The target is a lysyl-tRNA ligase from Halobacteria, the enzyme that attaches lysine to its transfer RNA, and the sequence used here may be a single domain of it. The binder is a nanobody of 124 residues.

Target sequence: MTDLPDAEFDDDTGRALDELADVVEAGHGGEAIQSEIFETAREHDLDPGDLFTAGYRLFFDTDQGPKLGPFLAELDREFVVRRLRREG

Starting binder: QVQLQQSGGGLVQAGGSLRLSCAASGRTSSIAVVGWFRQAPGKEREFVGGIRFSDSKTTYADSVRGRFTISRDDAKATVYLQMNSLKPEDTAVYYCATSPYDYLGYNYGAFDIWGQGTQVTVSS

The site on the target combines a helical surface, including Gln34, Phe38, Arg42, Gly49 and Phe52, with loop residues at Asp47 and from Asp63 to Lys67. The nanobody meets it with CDR3, its third variable loop. Numbering is sequential along each chain, not by an antibody scheme, and all positions from 100 up belong to the binder's CDR3.

All structures and binding outcomes here are computed predictions, not experimental measurements. Each step makes one or two swaps in the parent sequence, meaning the best design so far.

How do Y101R and F111W together affect the starting binder?

Result: The variant probably underperforms it by a wide margin, and both swaps are dropped. Tyr101 rests against the target's Ser35 and Phe38, while Phe111 grazes its Lys67. With arginine and tryptophan in their places, no reliable complex is predicted. The new charge or the added bulk could be responsible, but this step cannot separate them.

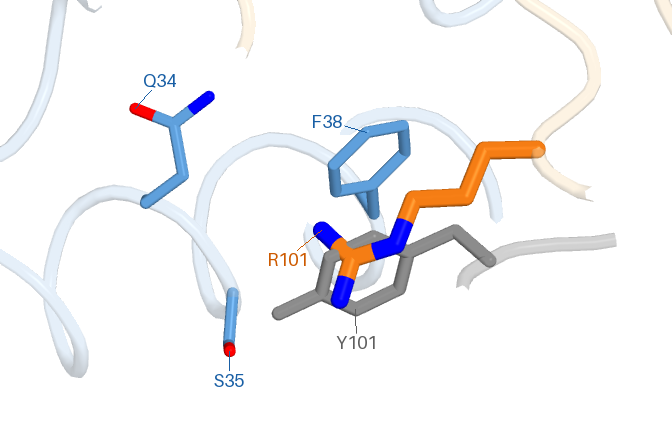
Y101R beside target Gln34, Ser35 and Phe38, with the old side chain in gray, the new one in orange and target residues in blue. In every panel, a dashed line is a polar contact in that particular model; the discussion ignores those that don't recur across predictions.

Would Y101Q be a step backward for this binder?

Result: No, a predicted step forward, and Gln101 enters the parent sequence. Glutamine keeps the tyrosine's contact with target Phe38 and gives up the one with Ser35. A slimmer, flexible, neutral side chain may fit more easily against this helix, though the contacts alone do not explain the gain.

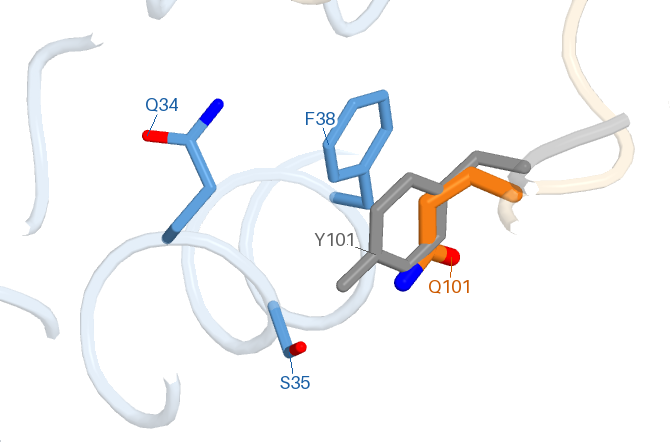
Y101Q with target Gln34, Ser35 and Phe38.

Is A110L with F111Y a gain or a loss for binding?

Result: Seemingly a gain in predicted binding, and both swaps are carried forward. Leu110 lies against target Phe38 and Phe52, as alanine did, and its larger nonpolar side chain plausibly fills the space by those rings better. Tyr111 only brushes target Lys67, like the phenylalanine before it, and Tyr108 loses its backbone hydrogen bond to target Gln64. Neither swap can be credited alone.

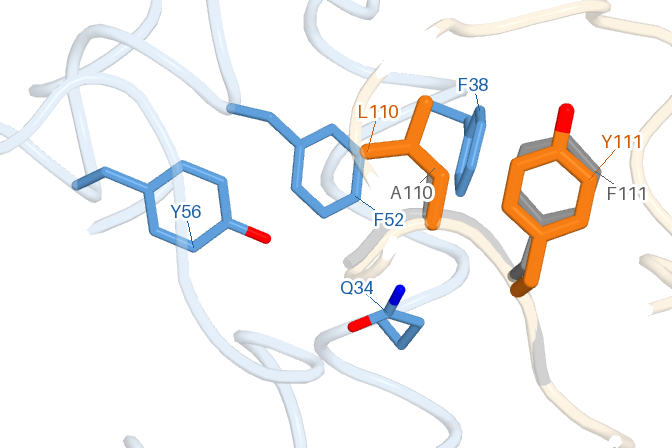
A110L and F111Y with target Gln34, Phe38, Phe52 and Tyr56.

Should the Y108G variant bind the target worse than the parent sequence?

Result: Yes, it is expected to bind worse, so Tyr108 stays. The tyrosine lies along Gln64 and Gly65 of the target loop, whereas glycine makes no lasting contact. Asn107 picks up contact with Gln64, apparently too little to make up for the missing ring and a potentially floppier backbone.

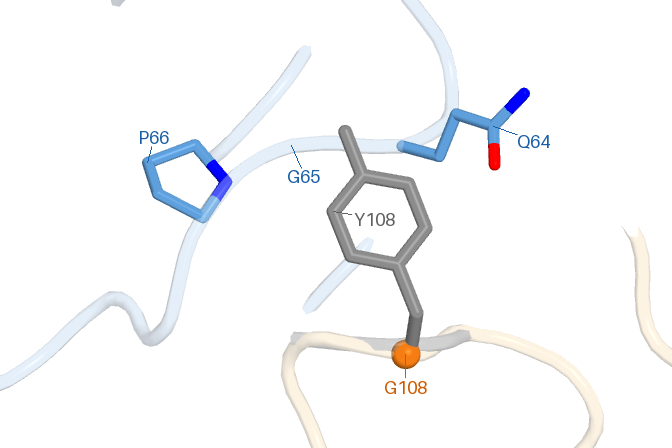
Y108G with target Gln64, Gly65 and Pro66.

How does D102N compare with the parent sequence?

Result: It probably matches the parent, which stays unchanged. Asp102 is only at the edge of contact with target Arg42, and asparagine has no steady partner on the target. This suggests that the negative charge here contributes little.

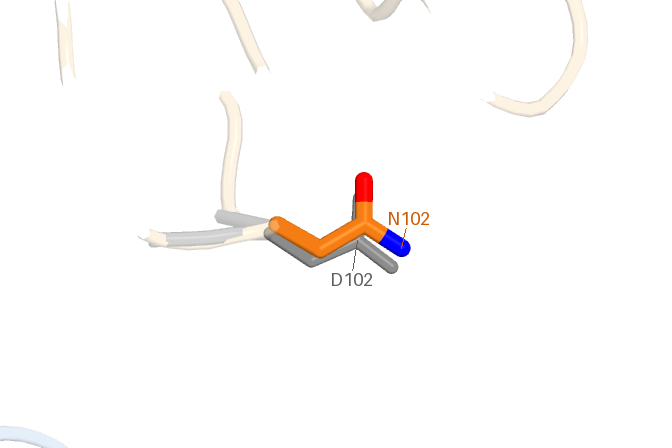
D102N, with no target residue near enough to be drawn.

Would D112I set this binder back?

Result: Yes, predicted binding worsens sharply, and Asp112 is retained. The aspartate forms a salt bridge with target Lys67, although it also sits near the like-charged Glu31. Isoleucine cannot pair with lysine, and the variant has no dependable pose. The salt bridge seems to be worth more than any relief from repulsion.

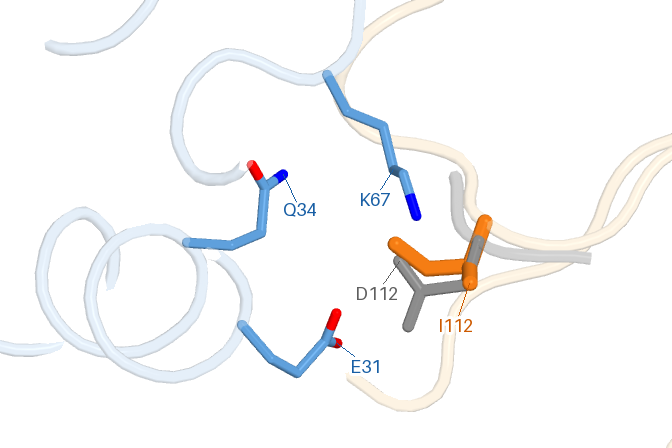
D112I with target Glu31, Gln34 and Lys67.

Do S56G and Q101D add up to a gain or a loss?

Result: Seemingly neither; the prediction is a wash, and neither is adopted. Binder position 56, in CDR2, has no steady contact as serine or glycine. In the current parent, Gln101 touches target Phe38 and hydrogen-bonds to Arg42. Aspartate keeps the first contact and turns the second into a salt bridge, whose benefit may be offset by the cost of stripping water from the charges.

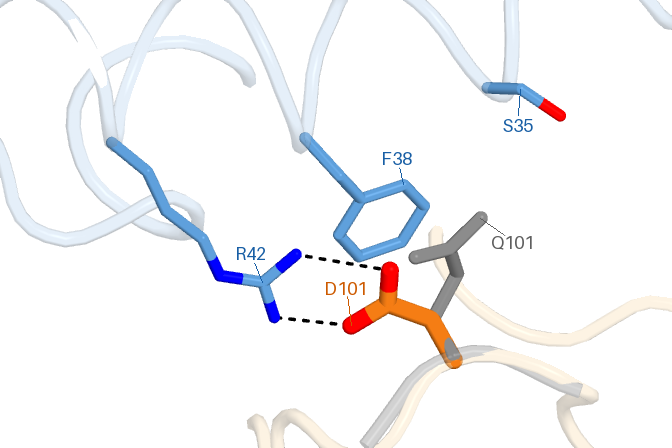
Q101D with target Ser35, Phe38 and Arg42.

Should a variant with D102S and Y111F bind less well than its parent?

Result: Yes, far less well in the prediction, so both are discarded. Ser102 makes a backbone hydrogen bond to target Arg42, which aspartate hardly reached, and Phe111 loses the tyrosine's faint touch on target Lys67. These small changes do not explain so large a drop or show which swap causes it.

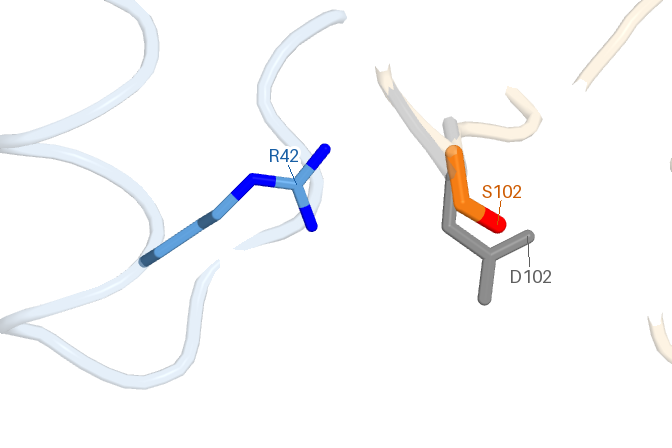
D102S with target Arg42, the old binder laid onto the new pose.

What does L110W do to this binder relative to the parent sequence?

Result: The variant probably falls far short, and Leu110 remains. Leucine sits against both Phe38 and Phe52 of the target; tryptophan keeps Phe52 but trades Phe38 for Gly49. Asn107 also gains contact with target Gln64 and a hydrogen bond to the Asp63 backbone. The double ring may be too large for this spot, shifting the binder's loop.

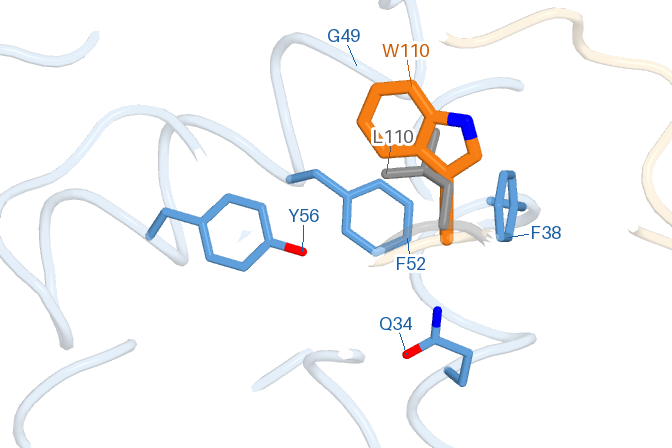
L110W with target Gln34, Phe38, Gly49, Phe52 and Tyr56.

Would Y103K with L110Y be a step backward?

Result: Yes, modelled binding worsens greatly, and the parent stands. Tyr103 nestles against target Phe38, Asp47, Pro48 and Gly49, hydrogen-bonding to Asp47 and the Gly49 backbone, while Leu110 covers Phe38 and Phe52. The variant cannot be placed with confidence, perhaps because two contacts with Phe38 are disturbed at once.

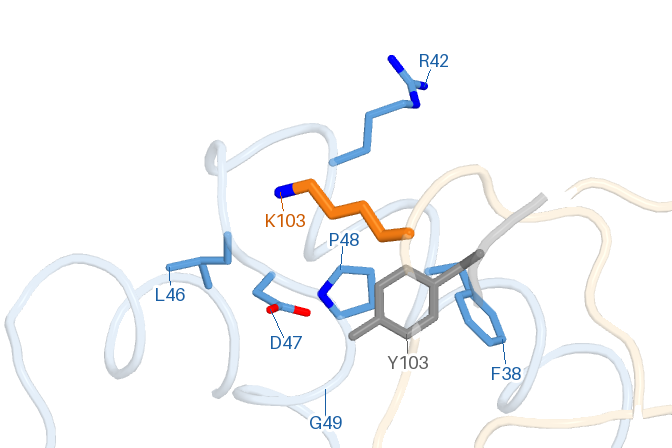
Y103K with target Phe38, Arg42 and Leu46 through Gly49.

Is Y103R on its own a gain or a loss?

Result: Seemingly a large loss in predicted binding, so Tyr103 is kept. Arginine still touches target Pro48 and hydrogen-bonds to the Leu46 backbone, but the tyrosine's contacts with Phe38, Asp47 and Gly49 disappear. Elsewhere, Gln101 loses its hydrogen bond to target Arg42, and Asn107 gains one to the Asp63 backbone. Even near an aspartate, a positive charge appears a poor substitute for a ring that both packs and hydrogen-bonds.

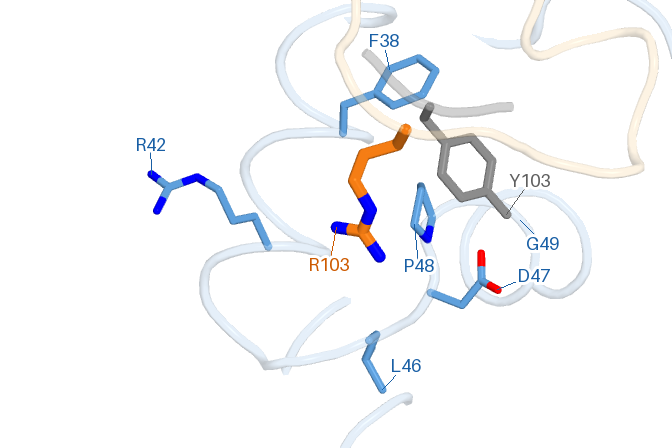
Y103R with target Phe38, Arg42 and Leu46 through Gly49.

Should G109Q bind worse than the parent sequence?

Result: Yes, it is predicted to be much worse, and Gly109 stays. The glycine backbone hydrogen-bonds to target Gln34 and to the backbone of Gly65. With glutamine, no convincing pose emerges. Such a close approach probably leaves little room for a side chain, or needs a backbone shape that glycine adopts most easily.

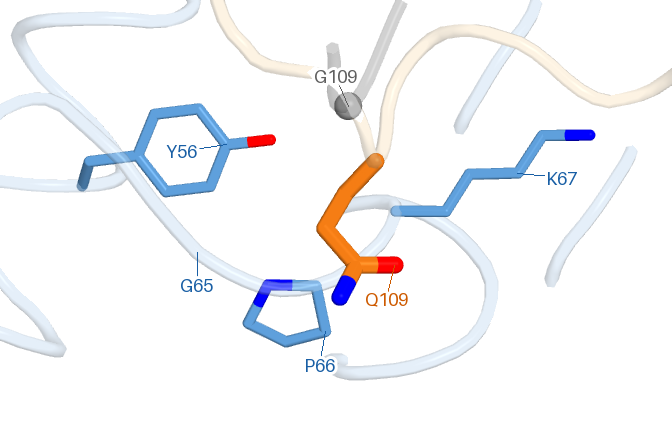
G109Q with target Tyr56, Gly65, Pro66 and Lys67.

How does the binder fare with Y106H and N107L?

Result: It probably outperforms the parent, and both swaps are carried forward. Position 106 skims target Gln64 as either residue. Asn107 leaned on target Tyr56, whereas leucine lies against Gly49 and Gln64, possibly providing a nonpolar bridge between helix and loop. Tyr108 regains its backbone hydrogen bond to Gln64, while Gln101 loses its bond to target Arg42. The contacts change more at 107 than at 106, but neither swap is tested alone.

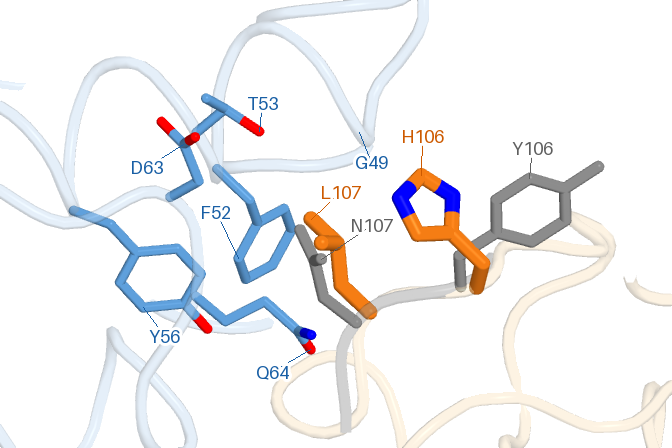
N107L and Y106H with target Gly49, Phe52, Thr53, Tyr56, Asp63 and Gln64.

Would Y103V with Y108D move this binder backward?

Result: Yes, computed binding worsens steeply, and both tyrosines stay. Tyr103 holds the target patch around Asp47, and Tyr108 holds the loop at Gln64 and Gly65. Without them, no trustworthy complex is predicted. Valine lacks the reach and hydroxyl of tyrosine, and aspartate lacks its broad face, so both footholds may suffer.

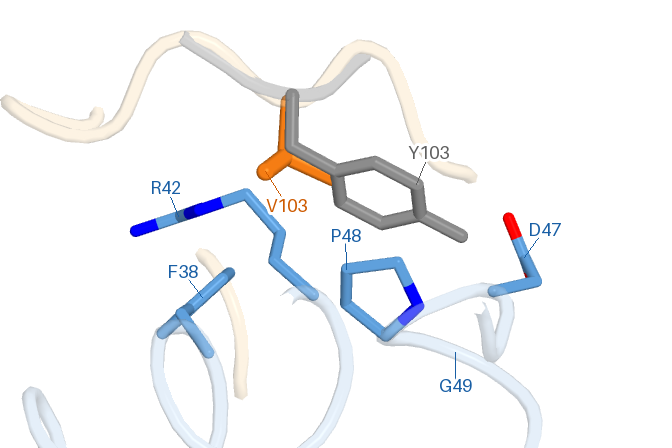
Y103V with target Phe38, Arg42, Asp47, Pro48 and Gly49, the variant laid onto the earlier design's pose.

Does Y108L with L110F count as a gain or a loss?

Result: A heavy loss, by the prediction, and neither is kept. Leu108 preserves the backbone hydrogen bond to target Gln64 but not the tyrosine's packing along Gln64 and Gly65. Phe110 retains target Phe38 and Phe52 and adds Gly49, while Tyr103 and Leu107 both lose contact with Gly49. The new ring may crowd out its neighbours, though the loss at 108 could matter as much.

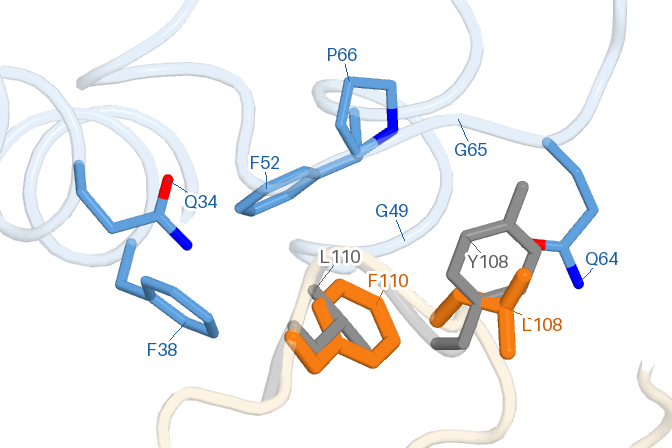
L110F and Y108L with target Phe38, Gly49, Phe52, Gln64 and Gly65.

Should Q101V with L107S bind more weakly than the parent?

Result: Yes, it is expected to be far weaker, and the parent is unchanged. Valine touches target Phe38 as glutamine does. Serine gives up leucine's packing against target Gly49 and Gln64 for glancing contact with Tyr56, Gln64 and Gly65, and Tyr108 loses its backbone bond to Gln64. Serine may be too small to span the gap, but valine could share the blame.

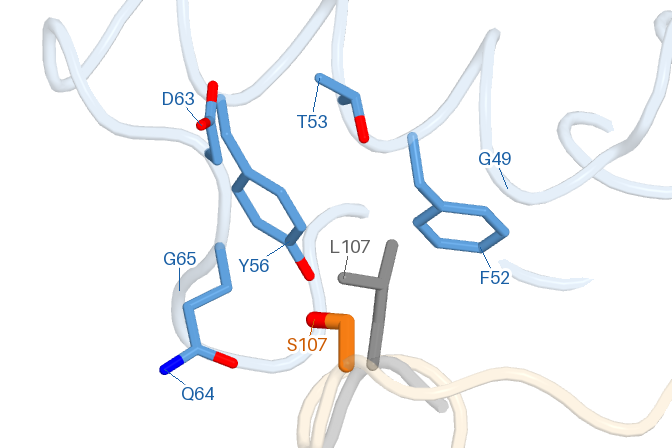
L107S with target Gly49, Tyr56, Gln64 and Gly65.

How does Q101I alone measure up to the parent sequence?

Result: It probably underperforms badly, so Gln101 remains. Both side chains rest on target Phe38, and the contacts do not account for the difference. One possibility is that a nonpolar side chain branching next to the backbone suits this position poorly, which would also apply to valine in the previous step.

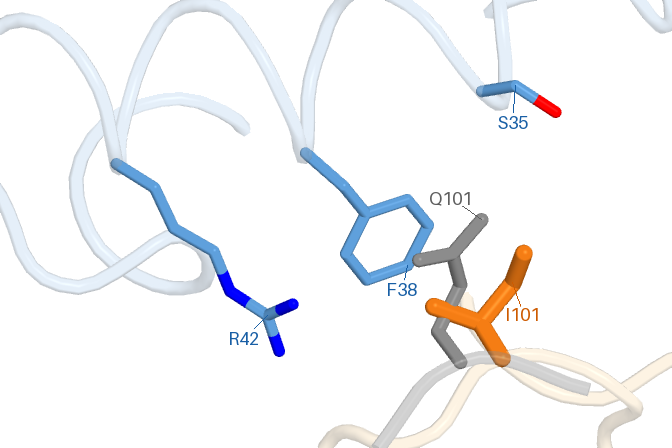
Q101I with target Ser35, Phe38 and Arg42.

Would P100S with Q101Y be a step backward?

Result: Yes, predicted binding worsens, and both are set aside. Position 100 has no stable target contact either way. The restored Tyr101 keeps target Phe38 and adds packing and a hydrogen bond with Ser35, so extra contacts need not mean a better design. This agrees with the earlier preference for glutamine, although removing proline may also loosen the loop.

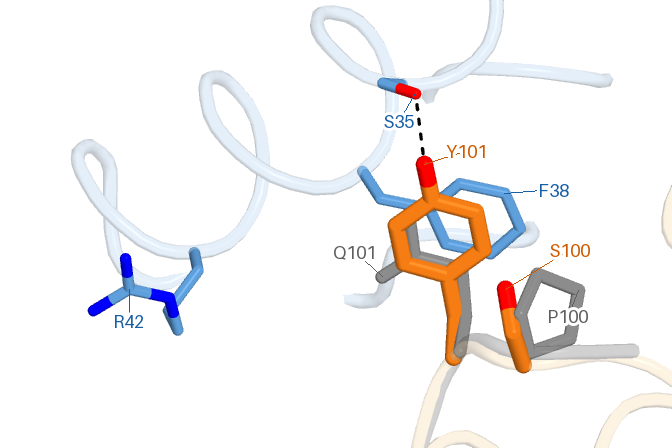
Q101Y and P100S with target Ser35, Phe38 and Arg42.

Is S56G by itself a gain or a loss for binding?

Result: Seemingly neither; modelled binding is about the same, and the parent stands. Neither serine nor glycine at binder position 56 holds a contact with the target, which is probably why the swap matters so little.

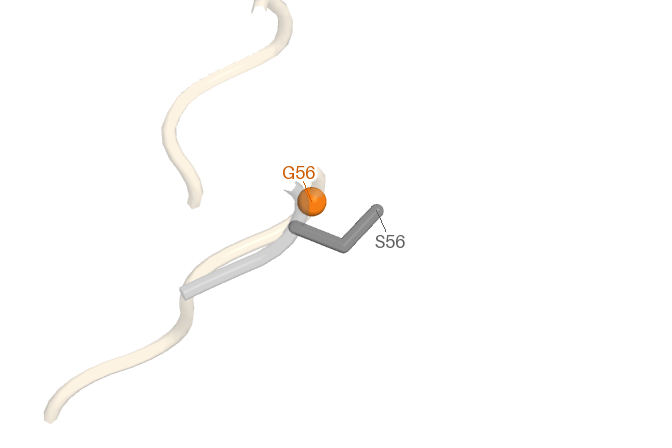
S56G in the binder, with no target residue close enough to be drawn.

The best design overall is the one formed when Y106H and N107L join Y101Q, A110L and F111Y. It is predicted to bind far better than the starting nanobody, and its interface is modelled with confidence.

Final binder: QVQLQQSGGGLVQAGGSLRLSCAASGRTSSIAVVGWFRQAPGKEREFVGGIRFSDSKTTYADSVRGRFTISRDDAKATVYLQMNSLKPEDTAVYYCATSPQDYLGHLYGLYDIWGQGTQVTVSS

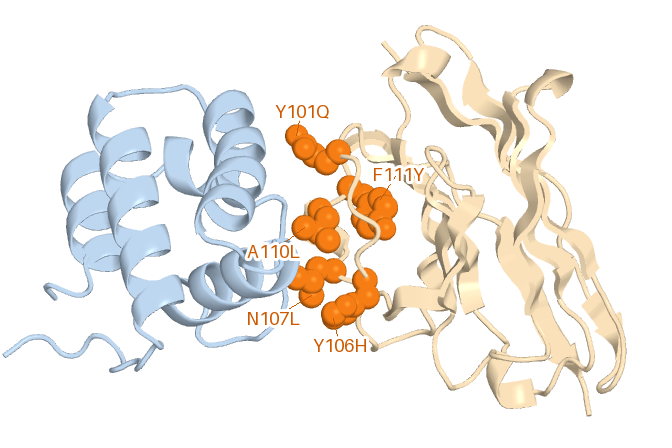
The whole final complex, with the target in pale blue, the binder in pale orange and the side chains that differ from the start as orange spheres.

What does this target want from a binder?

The predictions favor a CDR3 that covers the target's Phe38 and Phe52 while holding the loops alongside. Binder position 103 does best with tyrosine, which packs against Phe38 and hydrogen-bonds to Asp47 and the Gly49 backbone. Position 110 suits a medium-sized nonpolar side chain, with leucine touching both target rings. Along the target loop, the favored arrangement has Leu107 reaching from Gly49 to Gln64, Tyr108 lying on Gln64 and Gly65, and Asp112 pairing with Lys67. Gly109 lets the backbone approach target Gln34. At 101, glutamine is favored beside Phe38, with aspartate about level in the one variant carrying it. His106 and Tyr111 come with successful pairs of swaps but make only faint contact, so their own value is uncertain.

The predictions argue against replacing Tyr103 with a positive residue, removing the ring at 108, putting glutamine in place of Gly109 or giving up the salt bridge at 112. Every variant with an aromatic residue at 110, or with isoleucine, valine or arginine at 101, also fares much worse, although only L110W and Q101I are tested alone. Across this site, the predictions favor side chains that fit alongside their neighbours over those that simply add bulk or charge.